# Reading an antibody interface through its mutations

The starting design is an antibody Fv that sits against a mostly helical surface of cytochrome c oxidase subunit 6B-like protein new16 from Malassezia. All structures and binding effects described here are computed predictions, not laboratory measurements.

Target sequence: MSTSAPTRLNRQRCWDNRDAYYACLSKHNILSPPGTDMTGIKGPLGAGSFAEPRRSEAERAQHAAQERSNDPCMRERDAYEGSCAQSWIEYFNKRRVLEERQNKYFADAEARAMRR

Starting design: VH: QVQLVQSGAEVKKPGSSVKVSCKASGYTVTKYLISWVRQAPGQGLEYLGYIDMKFGLPNYNEKFKGRVTITADKSTSTAYMELSSLRSEDTAVYYCARSLVTTPSFDGLDVWGQGTMVTVSS VL: DVVMTQSPLSLPVTLGQPASISCRSSQSLGEDEDDTSLNWFQQRPGQSPRRLIYKASNRDSGVPDRFSGSGSGTDFTLKISRVEAEDVGVYYCMQDGEPLFTFGQGTKLEIK

Structure prediction before any mutation:
């Protein structure tokens, strides 16, 4: 259930709740916040093993809803989404996915260099 | 010495496209968004969208969705804004400006480019 | 979208006198002045906008101390304690609490 209030709360509360949600996801080894769609991301962080499957808009919406219903951190997510503006939520979630992909990309490169 | 330098003035025909560049220097570009703002003659400021310079992650004002494309080239520290299907009402000065978006601080549009005049006329 | 509404839209002022510009947002921009996502910009004729105030009340580097900002929540004010000739221009408020920023309509300050 989305909040009906258009008012954004204190930014520090938003950031603290975001951090709590992301910490919970990390405990469950979940890198991509459930329901985050990375369609259209360009470059190596949106290609190959990172590429999103091709889906229609309706299929993306249904997939996102299904992922969200299975989120083990739903309580923390509700606090996060209730305290942050939607455009922040979208920005933070996508940025977290990209940061995690970048970390994996460099870790794989480092592992290959060490086998030399 | 933080600076945003934009490409020069453009005169375009209706139905065509324009691409404006914004080259950043003097700071760590990947810590910032680059925003695009326009101002029609005698009018106020209108926000078009932004790009996250670290990951090339753009977002657009819904009013311009489908006509505006914002991209970045990290190797040259340059952001680009392209507006398609130009109309006479798109005649404006187009600005780029930077903003820091991190925890804990938010520092919106502290440095602006010099502006790029785009004139759309037949 | 967060709607920003300025008043007045035109502000003729006598040199040396104070000026005050109001800005109202359709949504709260923060409960504390230190954490309020409201900015003020000055645009002199023919120039790019220049940020004067960030987080409602903090003067940017190089901004004269005759400029001050105040307010929280939805109501904000920019004050100029003594208007000088160089202050002619248009003043805008802007919210940066959401990544798609929005501006007020502008207030044109002129010398009588």
């Amino acid at each position: 259930m989305s909040t009906s209030a258009p008012t954004r709360l204190n930014r520090q509360r938003c950031w603290d709740n975001r951090d709590a949600y992301y910490a919970c996801l990390s405990k469950h080894n979940i890198l991509s916040p459930p329901g985050t769609d990375m369609t259209g991301i360009k470059g190596p962080l949106g290609a190959g093993s990172f590429a999103e499957p091709r889906r229609s808009e309706a299929e993306r919406a249904q997939h996102a809803a299904q992922e969200r219903s299975n989120d083990p951190c739903m309580r923390e997510r509700d606090a996060y989404e209730g305290s942050c503006a939607q455009s922040w939520i979208e920005y933070f979630n996508k940025r977290r996915v990209l940061e995690e992909r970048q970390n994996k990309y460099f870790a794989d490169a480092e592992a290959r260099a060490m086998r030399r | 010495q933080v600076q945003l330098v934009q490409s020069g003035a453009e005169v375009k025909k209706p139905g065509s496209s324009v691409k404006v560049s914004c080259k950043a220097s003097g700071y760590t570009v990947t810590k910032y968004l680059i925003s695009w703002v326009r101002q029609a003659p005698g009018q106020g400021l209108e926000y078009l969208g932004y790009i996250d310079m670290k990951f090339g992650l753009p977002n657009y004002n819904e009013k311009f969705k489908g006509r505006v494309t914002i991209t970045a080239d990290k190797s040259t520290s340059t952001a680009y804004m392209e507006l398609s299907s130009l109309r006479s009402e798109d005649t404006a000065v187009y600005y780029c400006a930077r903003s820091l978006v991190t925890t804990p601080s938010f520092d919106g549009l502290d440095v602006w480019g010099q502006g790029t005049m785009v004139t759309v006329s037949s | 979208d967060v709607v920003m509404t300025q008043s007045p839209l035109s502000l003729p002022v006598t040199l040396g006198q104070p000026a005050s510009i109001s800005c109202r947002s359709s949504q709260s921009l923060g409960e504390d002045e230190d954490d309020t996502s409201l900015n003020w910009f000055q645009q002199r004729p023919g120039q790019s906008p220049r940020r004067l105030i960030y987080k409602a009340s903090n003067r940017d580097s190089g901004v004269p101390d005759r400029f001050s900002g105040s307010g929280s929540g939805t109501d904000f004010t920019l004050k100029i304690s003594r208007v000088e000739a160089e202050d002619v221009g248009v003043y805008y408020c802007m919210q940066d609490g959401e990544p798609l920023f929005t501006f007020g309509q502008g207030t044109k300050l002129e010398i009588k």

Numbering is sequential along each chain, without an antibody scheme. Heavy-chain CDR-H2 lies along the target helix from Y91 to Q102, while CDR-H3 reaches target W15 and W88. Light-chain CDR-L1 meets the region around target N10 and R11, and CDR-L3 rests against target A85, S87 and W88.

Each trial modifies the baseline, the best design so far, and is compared with it.

## Trial 1: heavy-chain P104F

Heavy-chain P104, in CDR-H3, rests against target W15. Is phenylalanine here likely to reinforce the interaction?

Result: No, it likely undermines it, and the baseline stays. The variant has no reliable pose, so contacts cannot explain the loss. The large ring may fit poorly, or the loop may need proline's rigidity.

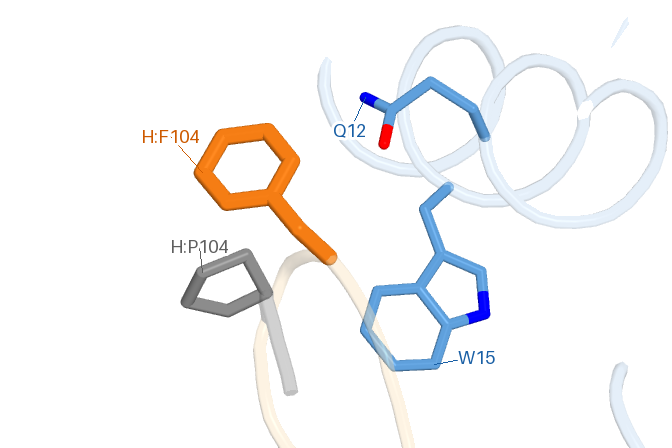
Heavy-chain P104F, with the old side chain in gray, the new one in orange and target Q12 and W15 in blue. These views use one predicted model apiece and draw its polar contacts as dashes; the discussion ignores those that don't recur across predictions.

## Trial 2: light-chain G97L

Light-chain G97, in CDR-L3, hydrogen-bonds through its backbone to target W88. Does leucine here make the association less stable?

Result: No, the association is predicted to become more stable, and G97L joins the baseline. Leucine keeps the backbone bond and adds packing against target L9 and N10, probably filling space that glycine leaves empty. Elsewhere, heavy-chain V101 and T103 gain backbone hydrogen bonds to target W15.

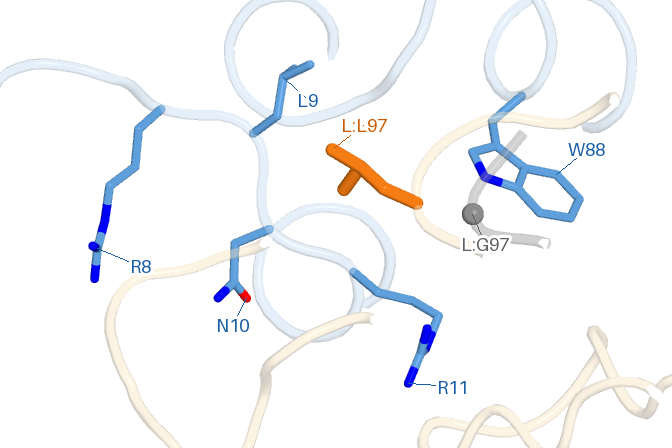
Light-chain G97L with target L9, N10 and W88.

## Trial 3: heavy-chain V101L + light-chain K55E

Heavy-chain V101, in CDR-H3, touches target W88 and Y91 and makes a backbone hydrogen bond to W15. Light-chain K55, in CDR-L2, sits near the similarly charged target R11. Is the V101L + K55E variant a stronger binder?

Result: No, it is predicted to be weaker, and neither mutation is kept. The leucine touches target Y91 and R95 but loses W15 and W88, while the glutamate finds no steady partner. Losing the tryptophan contacts may outweigh any relief of repulsion, though neither mutation is tested alone.

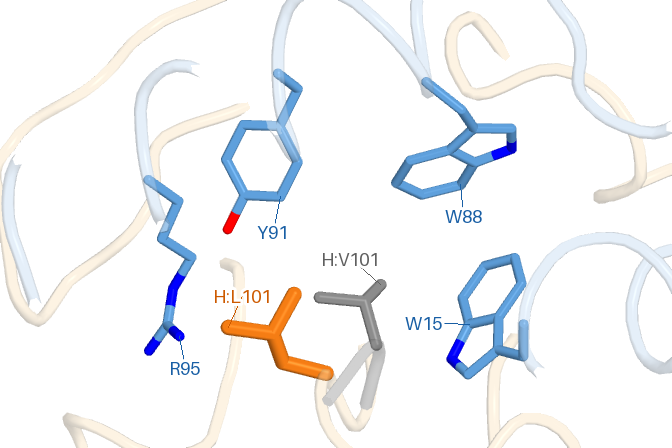
Heavy-chain V101L with target W15, W88, Y91 and R95.

## Trial 4: heavy-chain D52F + light-chain D32W

Heavy-chain D52, in CDR-H2, packs against and hydrogen-bonds to target Y91 and forms a salt bridge with target R95. Light-chain D32, in CDR-L1, has no steady target contact. Does D52F + D32W bring stronger binding than the baseline?

Result: No, predicted binding weakens greatly, and the pair is dropped. No dependable pose emerges. Phenylalanine cannot supply aspartate's polar bonds, but the bulky tryptophan may also contribute.

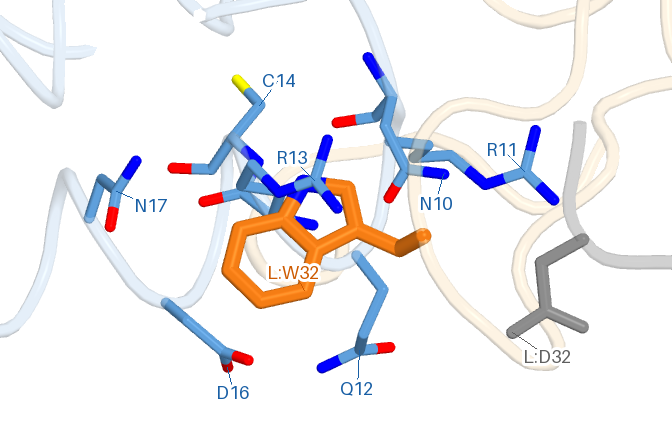
Light-chain D32W, overlaid on the baseline pose, near target N10, R11, Q12 and R13.

## Trial 5: light-chain E31D

Light-chain E31, in CDR-L1, makes no lasting contact with the target. Is the shorter aspartate likely to reinforce the interaction?

Result: No, it likely leaves it about as it is, so the baseline stays. Aspartate forms a salt bridge with target R13, but the cost of displacing water from both charges may cancel the gain.

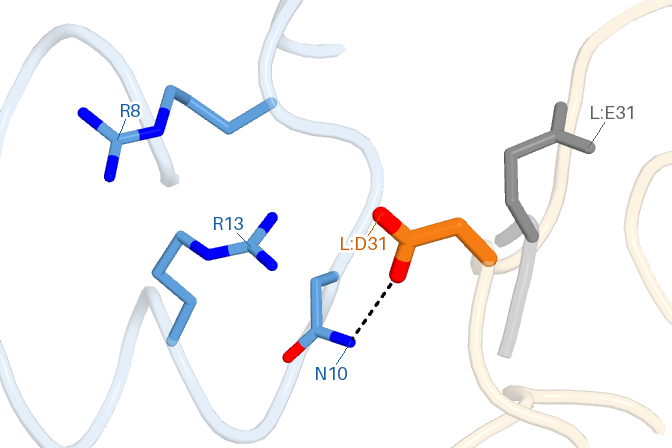
Light-chain E31D with target R8, N10 and R13.

## Trial 6: heavy-chain Y50H

Heavy-chain Y50, in CDR-H2, only grazes target Y91 in the baseline. Does histidine here make the association less stable?

Result: Yes, the modelled association is less stable, and tyrosine stays. Histidine has no steady contact and the pose shifts. Heavy-chain L33 and D52 stop packing against target Y91, while heavy-chain P104 picks up target W88 and F92. The tyrosine may help position its neighbours.

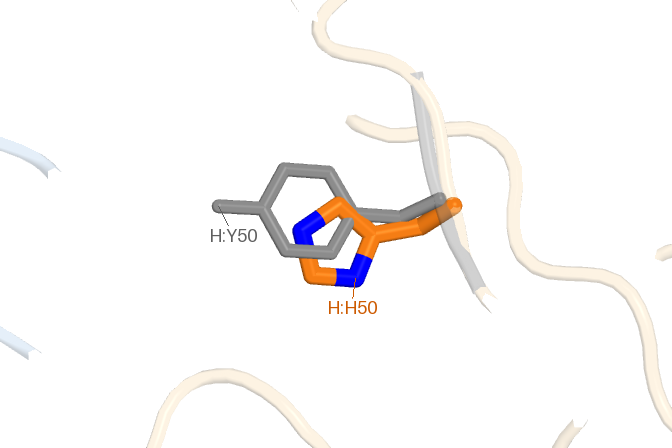
Heavy-chain Y50H, with the baseline binder overlaid on the new pose and no target residue close enough to draw.

## Trial 7: heavy-chain D52R

This mutation reverses the charge of heavy-chain D52, the partner of target Y91 and R95. Is the D52R variant a stronger binder?

Result: No, it is predicted to be far weaker and is set aside. It cannot be placed with confidence. A long, positive side chain probably replaces attraction to target R95 with repulsion and crowding.

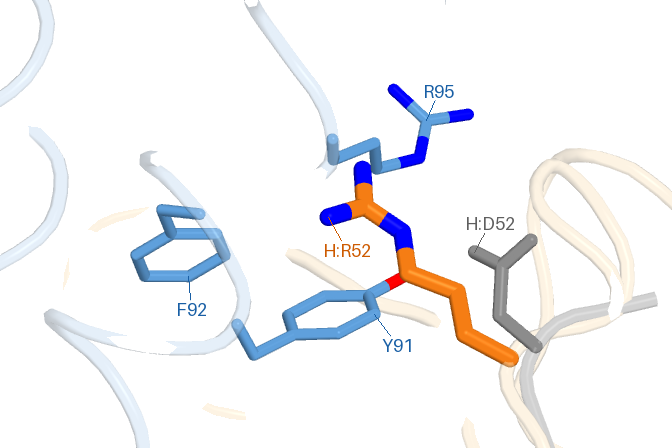
Heavy-chain D52R, overlaid on the baseline pose, with target Y91, F92 and R95.

## Trial 8: heavy-chain L57E

Heavy-chain L57, in CDR-H2, lies against target Y91, K94, R95 and L98. Does glutamate here bring stronger binding than the baseline?

Result: No, computed binding weakens sharply, and leucine stays. The pose is uncertain. Despite the positive charges nearby, this patch probably presents mainly ring and hydrocarbon surfaces, against which a carboxylate is costly to bury.

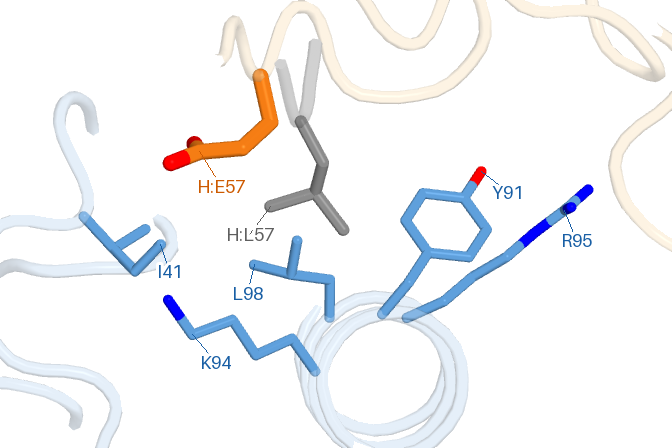
Heavy-chain L57E with target I41, Y91, K94, R95 and L98.

## Trial 9: heavy-chain D52Y

Here tyrosine replaces heavy-chain D52, which bonds to target Y91 and R95. Is D52Y likely to reinforce the interaction?

Result: No, it likely undermines it severely, and aspartate stays. No trustworthy pose is found. Tyrosine can hydrogen-bond, but it lacks the charge for a salt bridge and is probably too large.

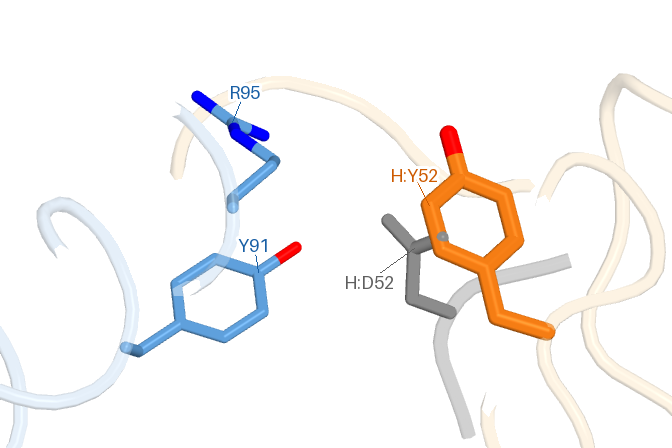
Heavy-chain D52Y with target Y91 and R95.

## Trial 10: heavy-chain D107G

Heavy-chain D107, in CDR-H3, has no persistent target contact. Does glycine here make the association less stable?

Result: No, predicted stability rises, and D107G joins the baseline. Glycine has no steady contact either, but heavy-chain P104 now also touches target R11 and Q12. Some contacts disappear, including that of heavy-chain V101 with target Y91. The benefit seems indirect, perhaps because glycine lets the loop settle differently.

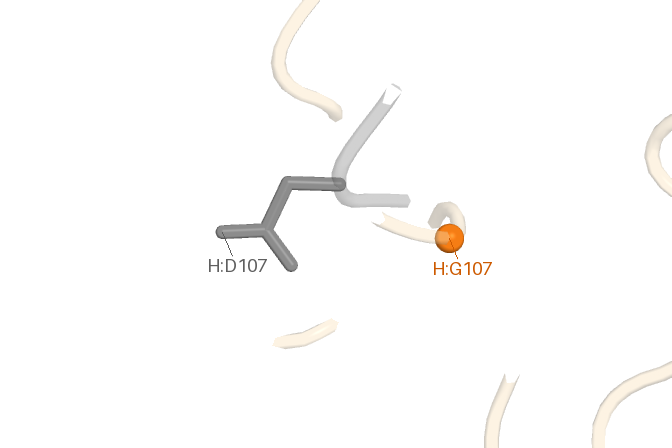
Heavy-chain D107G, with no target residue close enough to draw.

## Trial 11: heavy-chain T28D + light-chain P99L

Heavy-chain T28, in CDR-H1, has no steady target contact. Light-chain P99, in CDR-L3, touches target S87 and W88, with a backbone hydrogen bond to S87. Is the T28D + P99L variant a stronger binder?

Result: Yes, it is predicted to be stronger, and both mutations enter the baseline. Leucine retains proline's contacts and also reaches target Y91, while the new aspartate finds no regular partner. Light-chain D32 gains a hydrogen bond to target N10. The added packing is a plausible cause, but neither mutation can be credited alone.

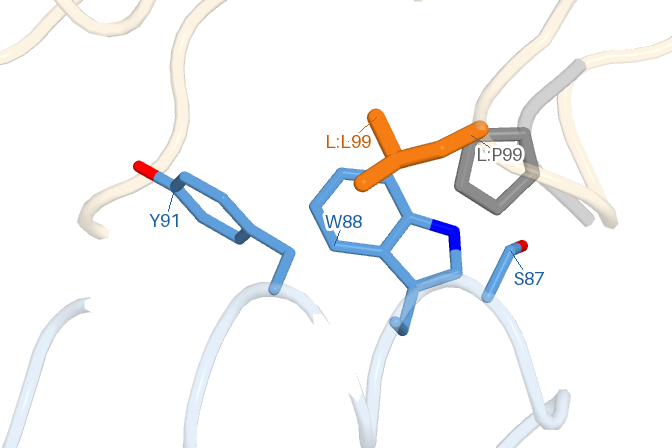
Light-chain P99L with target S87, W88 and Y91.

## Trial 12: heavy-chain D52E + heavy-chain P104N

Heavy-chain D52 bonds to target Y91 and R95, and heavy-chain P104 touches target R11, Q12 and W15. Does D52E + P104N bring stronger binding than the baseline?

Result: No, binding is expected to weaken, and the baseline stays. Glutamate still touches target Y91 but loses the hydrogen bond and salt bridge, suggesting that length matters as well as charge. Asparagine keeps only target W15. Either mutation could account for the decline.

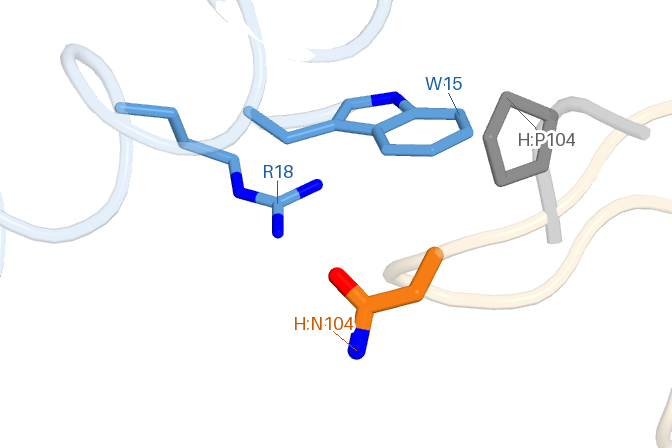
Heavy-chain P104N near target W15 and R18, with the baseline binder overlaid on the new pose.

## Trial 13: light-chain L97I + light-chain E98Q

In CDR-L3, light-chain L97 touches target L9 and A85 and bonds through its backbone to W88. Light-chain E98 hydrogen-bonds to the side chain and backbone of target S87. Is L97I + E98Q likely to reinforce the interaction?

Result: No, predicted binding is about the same, and the pair is not kept. Isoleucine retains target L9 and W88 but loses A85, and glutamine keeps only the side-chain bond to target S87. These similar residues apparently preserve enough of the fit.

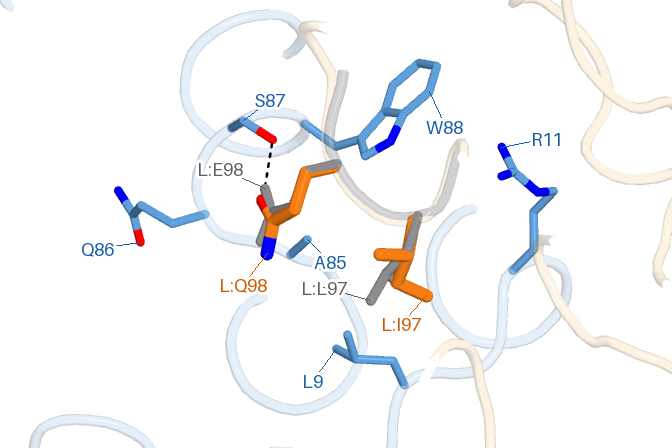
Light-chain L97I + E98Q with target L9, A85, S87 and W88.

## Trial 14: light-chain L99Y

Light-chain L99 nestles against target S87, W88 and Y91, with a backbone hydrogen bond to S87. Does tyrosine here make the association less stable?

Result: Yes, the association is predicted to be far less stable, and leucine stays. Tyrosine keeps the target S87 contacts but loses W88 and Y91, and heavy-chain V101 also loses target W88. The rigid ring probably cannot fit where leucine does.

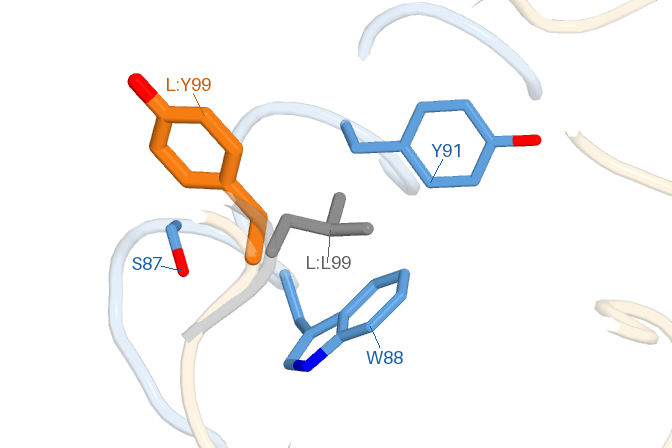
Light-chain L99Y with target S87, W88 and Y91.

## Light-chain G97L + P99L with heavy-chain T28D + D107G

The best design overall carries these four mutations and is predicted to bind far better than the start, with a confidently modelled interface.

Final design: VH: QVQLVQSGAEVKKPGSSVKVSCKASGYDVTKYLISWVRQAPGQGLEYLGYIDMKFGLPNYNEKFKGRVTITADKSTSTAYMELSSLRSEDTAVYYCARSLVTTPSFGGLDVWGQGTMVTVSS VL: DVVMTQSPLSLPVTLGQPASISCRSSQSLGEDEDDTSLNWFQQRPGQSPRRLIYKASNRDSGVPDRFSGSGSGTDFTLKISRVEAEDVGVYYCMQDLELLFTFGQGTKLEIK

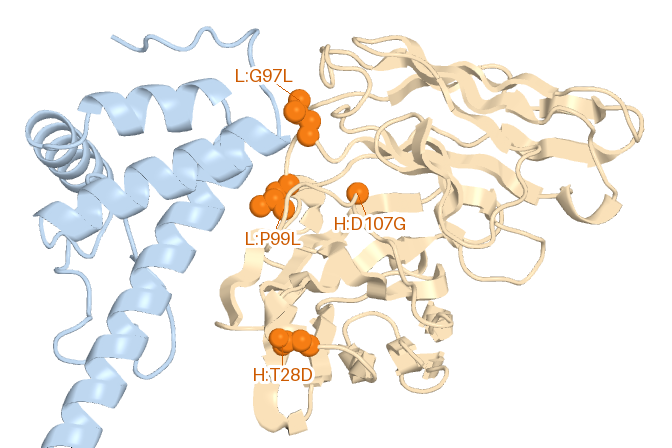
The final complex, with the target in pale blue, the binder in pale orange and side chains that differ from the start as orange spheres.

## What this target wants from a binder

Along the target helix bearing Y91 and R95, the predictions favor a short acidic side chain with nonpolar packing around it: aspartate at heavy-chain 52, leucine at 57 and tyrosine at 50. Heavy-chain F55 also covers this helix, and light-chain D35, S37 and D96 bond to target R11, though these positions are untested.

Around target L9 and W88, the predictions favor branched aliphatic residues, with leucine or probably isoleucine at light-chain 97 and leucine at 99. Near target W15, they favor keeping compact heavy-chain V101 and P104, with glycine at 107 in the same loop.

They argue against bulk or positive charge at heavy-chain 52, glutamate at heavy-chain 57, and large aromatic rings at heavy-chain 104 or light-chain 99.